A site lined mostly with methionines, branched aliphatic side chains and aromatic rings poses a problem of fit: a binder has to cover a long, greasy surface with few polar groups to hold it in register. Here that surface belonged to an SCP2 sterol-binding domain-containing protein from a Pseudomonadota bacterium.

Target sequence: MMILFIIMNDRAIKFMTKPLKVIPPWMQGAGLGLFLGHVVENSPDFKERLEEIDDKYFLFVATDVEQQFYLHIKDNAIKVKLHHPDPPNVTMKGEFSILMGLMTRKVDPDTVFFSRKLEISGDTATALCFKNILDSIE

The starting minibinder, of 72 residues: PSELEAAAEAVRAELDEIAKRFLKYVKDNDDDDDEEERERRRRELLEFKELMEKMAVEVIREELEEEEEEQQ

Backbone model:
């Protein structure tokens, strides 16, 4: 993507007057949703294993940026939503970088899940299943 | 029209396409159809697009100026 190439250019860093990390929450959610959709469609084993946690809502709370989003896992797909009227099956709280690192597998799921960096509540059996599914992606 | 103007147009087109995909994603996955919230999202996206375009154009402009100095 040409825009990413330009943004990562050393010249752009010199001229930035505002950090790019001030991105509206809905844009971050949409970006994550598009990314995860791409991962699911290009990872057949991962897509198949989503059946193990079918029709589940995960709430992710990024405590350092006061932001949250839902993942709705259904029909071998992941949808990212900003709002949901009912309580989620699982809630995961942590810093934004930890949550994004987990979703993109930039950090080891075992390390994150068993550290004090992530607070998990609700259906912990489903949360562990999600972790195991993330571990299975190559 | 200059090389800079052509590059700026290409950047703007790419940003417009990304913007459409983001807005569509939220609309398809957010059942709340609040007109005020939709309008806010459009404003925020416009501001983000303008910032990204300005930064990209400055990067391209500096690269073109550097090329001209090397040719002198």

The binder laid two helices across the site. The first ran from the target's I3 to its L34 and V80, and the second returned from the target's W26 to its R11. Every structure and outcome here reflects a computed view of the interface, not a laboratory measurement. Each candidate was made from the baseline, the best design up to that point.

Predicted binding after E62N was about the same. The glutamate had formed a salt bridge with target R11, whereas asparagine lay against target F15. Binder E63 and E66 also paired with that arginine, which may have made one bridge dispensable. The baseline stood.

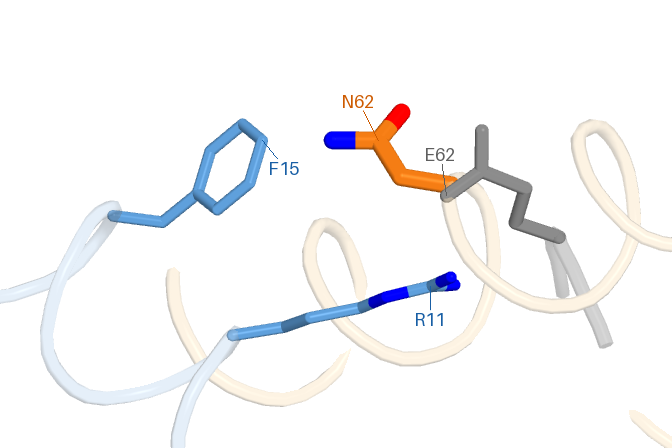
E62N beside target R11 and F15, with the old side chain gray, the new one orange and target residues blue. Each close-up shows one of several predicted models, with close polar atoms joined by dashes; the discussion ignores those that don't recur across predictions.

N29Q with E66L produced modelled binding roughly equivalent to the baseline's, and neither was kept. Glutamine only grazed the target strand where asparagine had rested on K79, while leucine replaced a salt bridge to target R11 with simple packing.

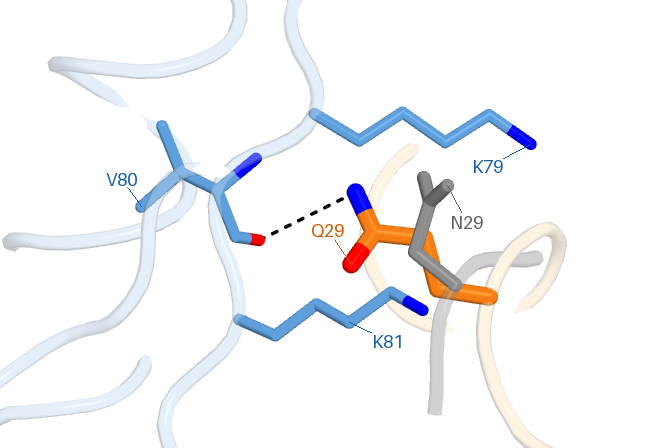
N29Q beside target K79, V80 and K81.

E37Y with E63R was predicted to make little difference to binding, and was set aside. Neither residue at binder position 37 held a steady contact. Arginine at 63 gave up the hydrogen bond to target N9 and the bridge to R11, again suggesting that no single charge pair there was essential.

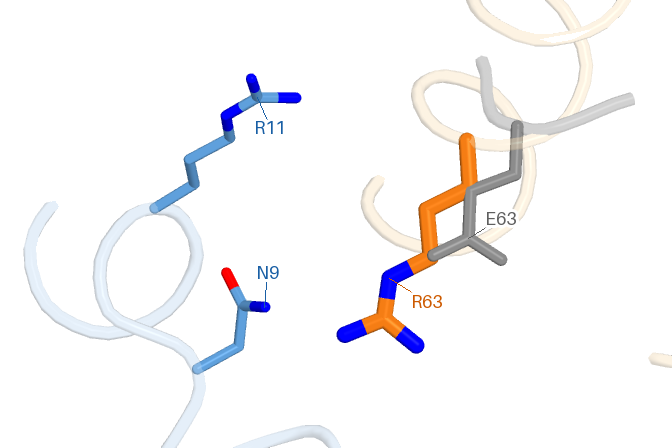
E63R with target N9 and R11.

Following L23I and E37K, the complex showed essentially unchanged predicted binding, so the baseline remained. Isoleucine met target W26 as its isomer leucine had, and binder position 37 still found no lasting partner.

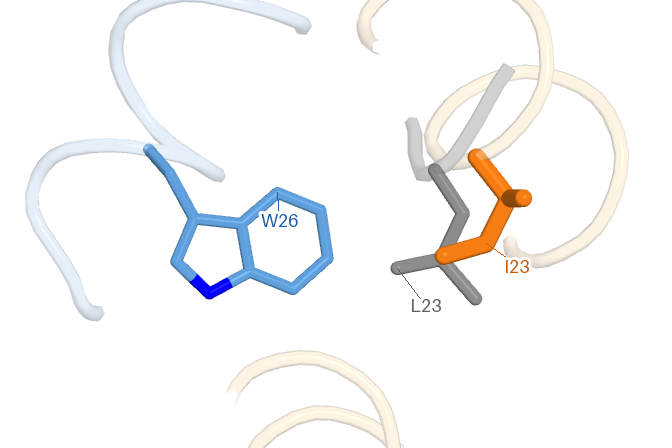
L23I next to target W26.

Computed binding after F48E with E62Q was weaker, and the pair was dropped. The binder could not be placed reliably, leaving its new contacts unknown. Phenylalanine had covered target I23 and M27, where burying a carboxylate should be costly, although the loss of binder E62's salt bridge was not separated from that effect.

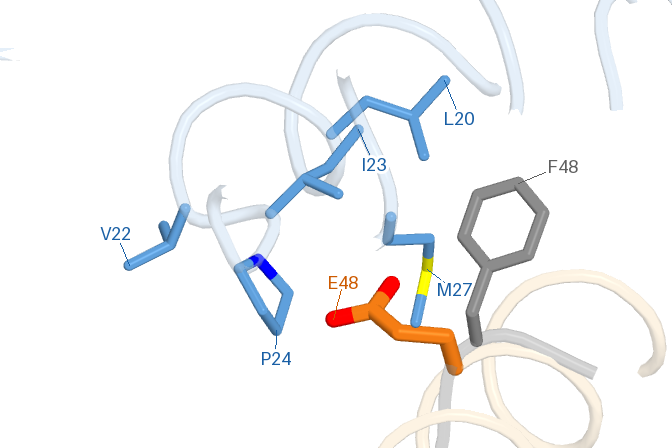
F48E among target L20, V22, I23, P24 and M27.

D30M produced tighter predicted binding than the baseline and was carried forward. In the binder's loop, aspartate had merely brushed target H83, but methionine settled against target G29, V80 and L82. A flexible, nonpolar side chain presumably filled space between the target's helix and strand that a short, hydrated acid could not use.

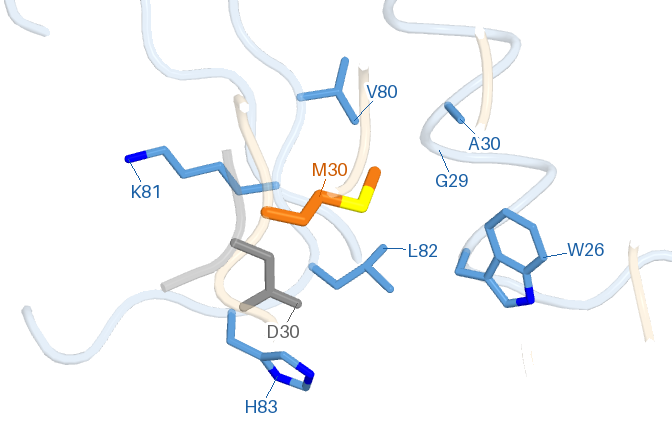
D30M with target G29, V80, L82, H83 and their neighbours.

M52F with V59F was expected to improve binding, and both joined the baseline. On the binder's second helix, position 52 extended its reach from target I7 to I3, M16 and P19 as well. Position 59 added target I6 and N9 to R11, A12 and F15. The broader rings plausibly outweighed losses elsewhere, including binder E63's hydrogen bond, but neither could be credited alone.

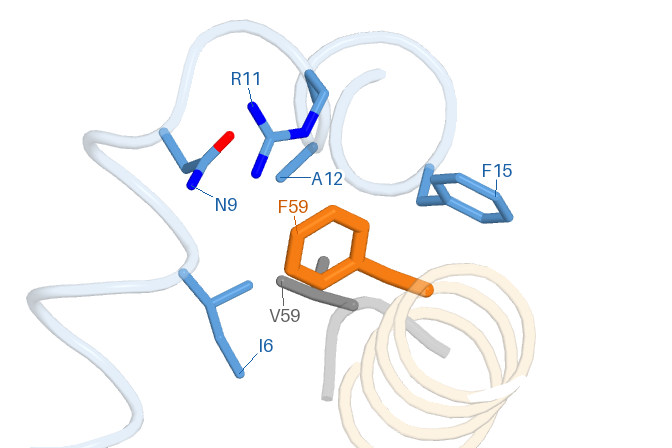
V59F among target I6, N9, R11, A12 and F15.

Following R41Y, the modelled complex showed impaired binding, so arginine stayed. Both side chains lay against target W26, and the local contacts offered no explanation. Farther along the helix, binder F59 lost target I6 and N9, perhaps reflecting a shift in how the helix sat.

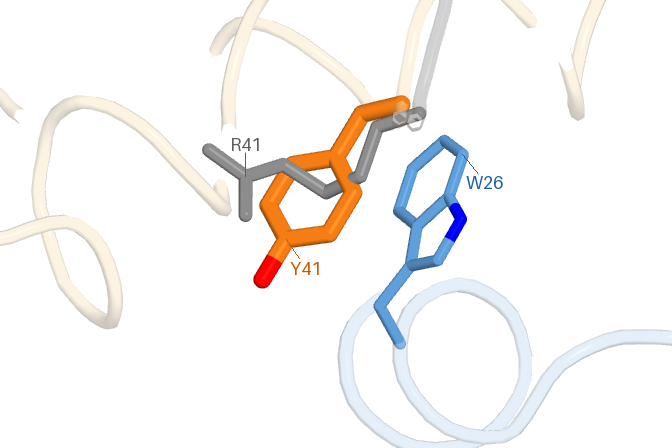
R41Y beside target W26.

Predicted binding after Y25V was much weaker, and the change was rejected. The tyrosine, on the binder's first helix, had spanned target A30, G33, L34 and V80 and hydrogen-bonded to the V80 backbone. Valine retained only A30 and L34. Short and lacking a hydroxyl, it apparently could not engage the target's helix and strand at once.

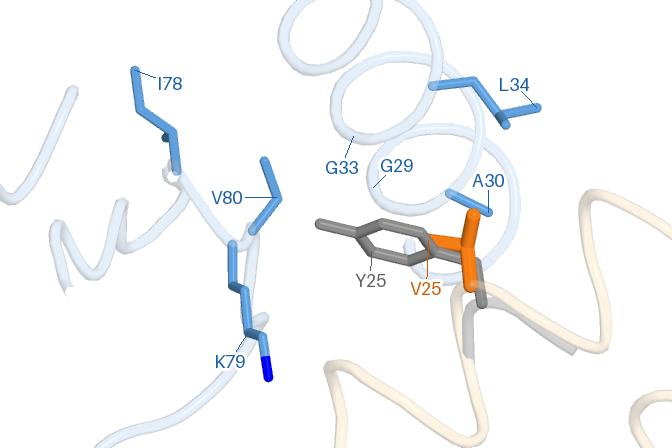
Y25V with target A30, G33, L34, V80 and nearby residues.

L15D produced far looser computed binding than the baseline and was discarded. Leucine had nestled against target I3, which aspartate scarcely reached, and binder E14 lost its packing on target M2. A charge was probably ill suited to this greasy patch, and aspartate may also have destabilized the first helix.

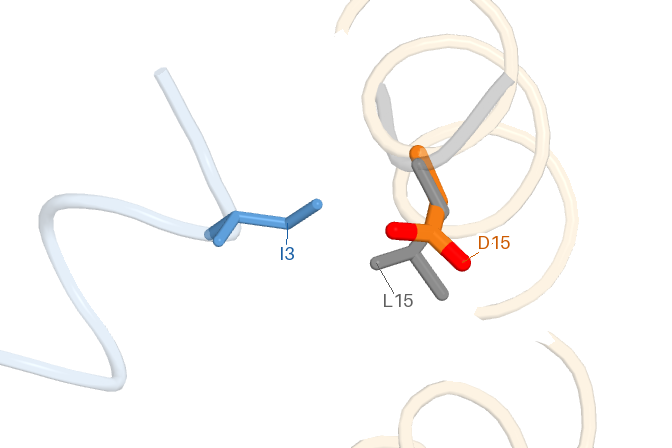
L15D next to target I3.

F48W with I60L made no appreciable difference to predicted binding, and the baseline was retained. Tryptophan kept target P19, I23 and M27, added V22 and hydrogen-bonded to the P19 backbone, while leucine made firmer contact with target I6. The extra contacts brought no evident net benefit.

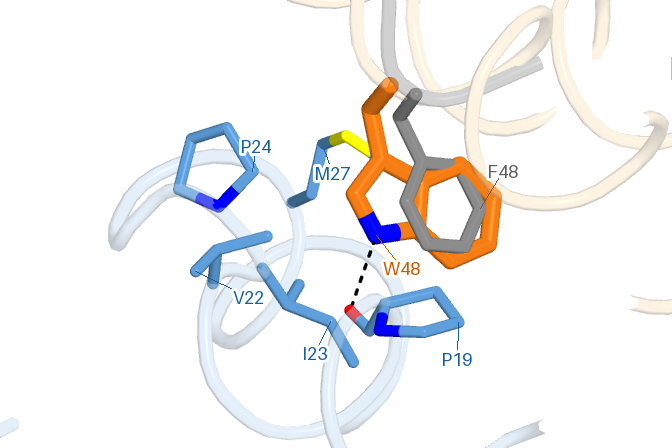
F48W among target P19, V22, I23, P24 and M27.

Following M30Q and L45V, the complex showed severely impaired predicted binding, and neither change survived. Glutamine lost methionine's hold on target G29 and V80, and valine kept target W26 but lost M27. Binder Y25 also lost its packing and hydrogen bond to V80. Release of the target strand seemed a likely cause, though either change could have contributed.

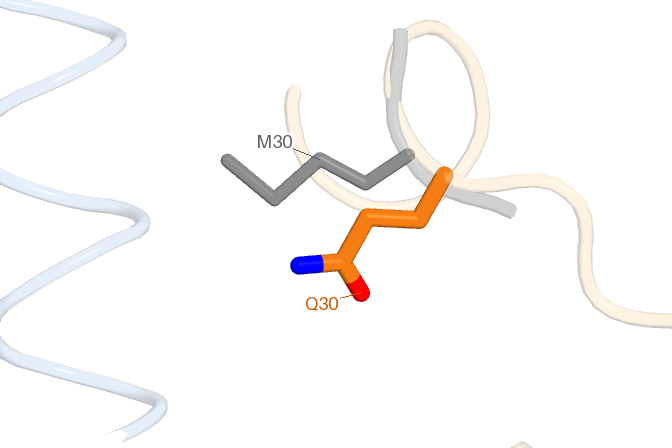
M30Q, with the old binder laid onto the new pose and no target residue near enough to draw.

Modelled binding after R41K with F52W was weaker, leaving the baseline in place. Lysine still met target W26, but tryptophan left target I3 and I7 for L20 while keeping M16 and P19. Binder E14 also lost its grip on target M1 and M2. The indole may have been too bulky to sit where phenylalanine had, though its effect was not isolated.

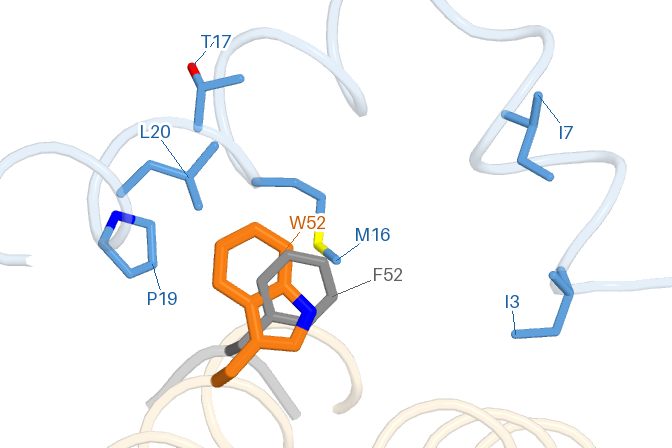
F52W with target I3, I7, M16, T17, P19 and L20.

R21M with I60N produced looser predicted binding and was not adopted. Methionine gained packing against target L34, while asparagine lost isoleucine's glancing contact with target I6. Binder E14 lost its hydrogen bonds to the backbone of target M2 and I3, which may have mattered more, since a carboxylate suits the exposed amides at the start of a helix.

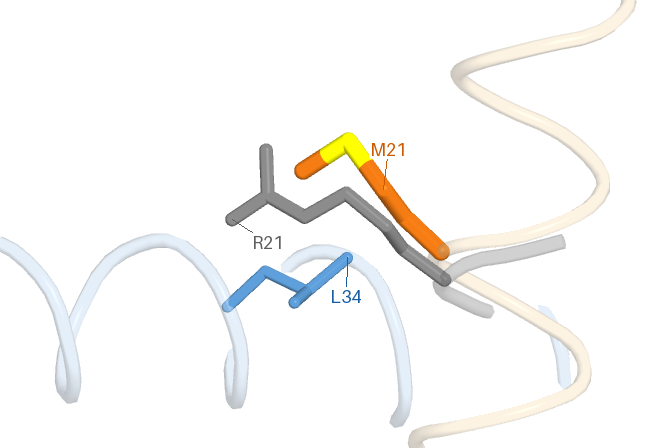
R21M beside target L34.

F22L with M55A was predicted to improve binding, and this candidate became the baseline. Leucine kept target A30 and L34 but relinquished M27 and G31, while alanine touched target M16 as well as F15 and P19. Binder E47 and F48 both gained target V22, although Y25 lost its packing on target V80. Together, the smaller side chains may have let the helices seat more comfortably.

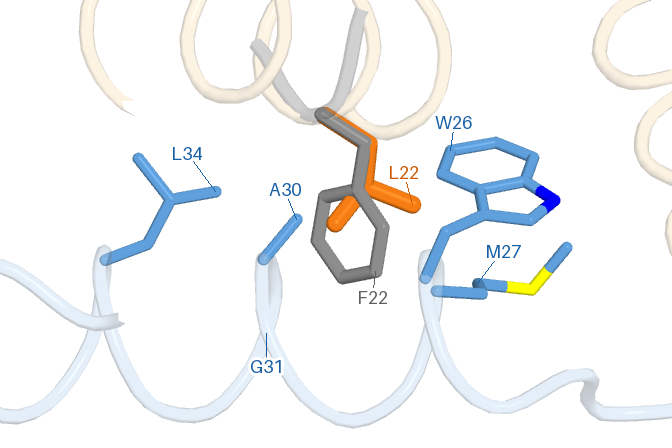
F22L among target W26, M27, A30, G31 and L34.

Following F48Y, the computed complex showed impaired binding, so phenylalanine remained. Tyrosine exchanged packing on target P19 for a hydrogen bond to its backbone. Meanwhile binder E47 and L51 lost target V22, and binder F52 lost P19. Accommodating the hydroxyl seemingly cost more in neighbouring contacts than the bond repaid.

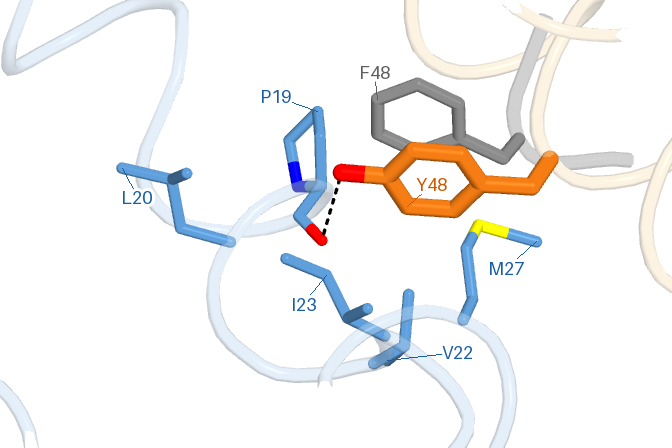
F48Y with target P19, L20, V22, I23 and M27.

Predicted binding after N29D with L45A was about the same, and the baseline held. Aspartate added a salt bridge to target K79 and a backbone hydrogen bond to K81, while alanine kept target W26 and lost M27. A gain may have cancelled a loss, or both changes may have mattered little.

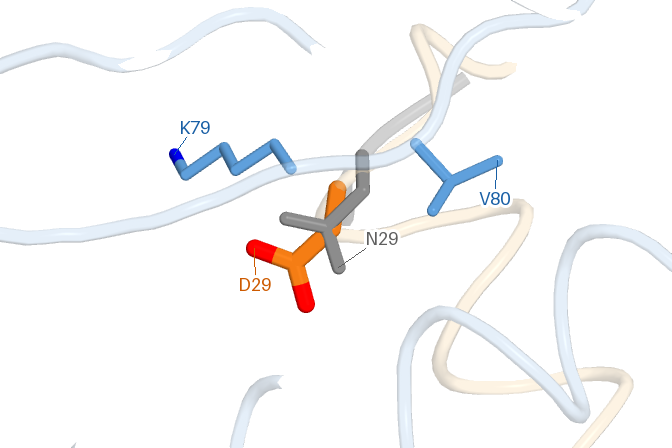
N29D beside target K79 and V80.

E58A with I60L produced modelled binding comparable to the baseline's and was not carried forward. Alanine touched target F15 as glutamate had, leucine reached target I6 in addition to M2, and binder E62 found a salt bridge with target K14. The contacts did not explain why these additions failed to help.

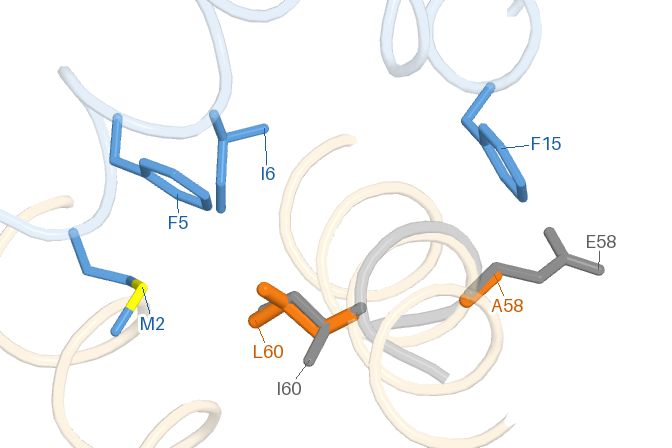
I60L and E58A with target M2, F5, I6 and F15.

The best design carried F22L, D30M, M52F, M55A and V59F. Its interface was modelled with confidence, and its predicted binding was far better than the starting design's.

Its sequence: PSELEAAAEAVRAELDEIAKRLLKYVKDNMDDDDEEERERRRRELLEFKELFEKAAVEFIREELEEEEEEQQ

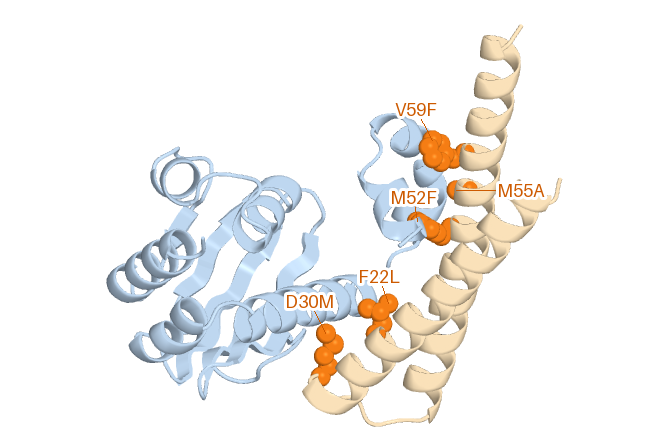
The whole final complex, with the target pale blue, the binder pale orange and side chains that differ from the start as orange spheres.

The predictions favored a nonpolar face secured by hydrogen bonds to the target's backbone. At one end, binder Y25 reached the backbone of target V80 while binder M30 packed alongside. At the other, binder L15 covered target I3 and binder E14 bonded to the start of that helix. The binder's second helix did best with phenylalanine at 48 against target P19 to M27, the pair of phenylalanines at 52 and 59, and arginine at 41 beside target W26. Smaller residues at binder positions 22 and 55 were favored as a pair.

The predictions argued against shortening binder Y25 to valine, placing an acid at 15, or putting tyrosine at 41 or 48. Less certainly, because they came with other changes, they disfavored glutamine at 30, glutamate at 48, tryptophan at 52, and methionine at 21 with asparagine at 60. Individual salt bridges at the rim appeared to count for little, and the advantage lay with nonpolar side chains sized to leave their neighbours' contacts largely intact.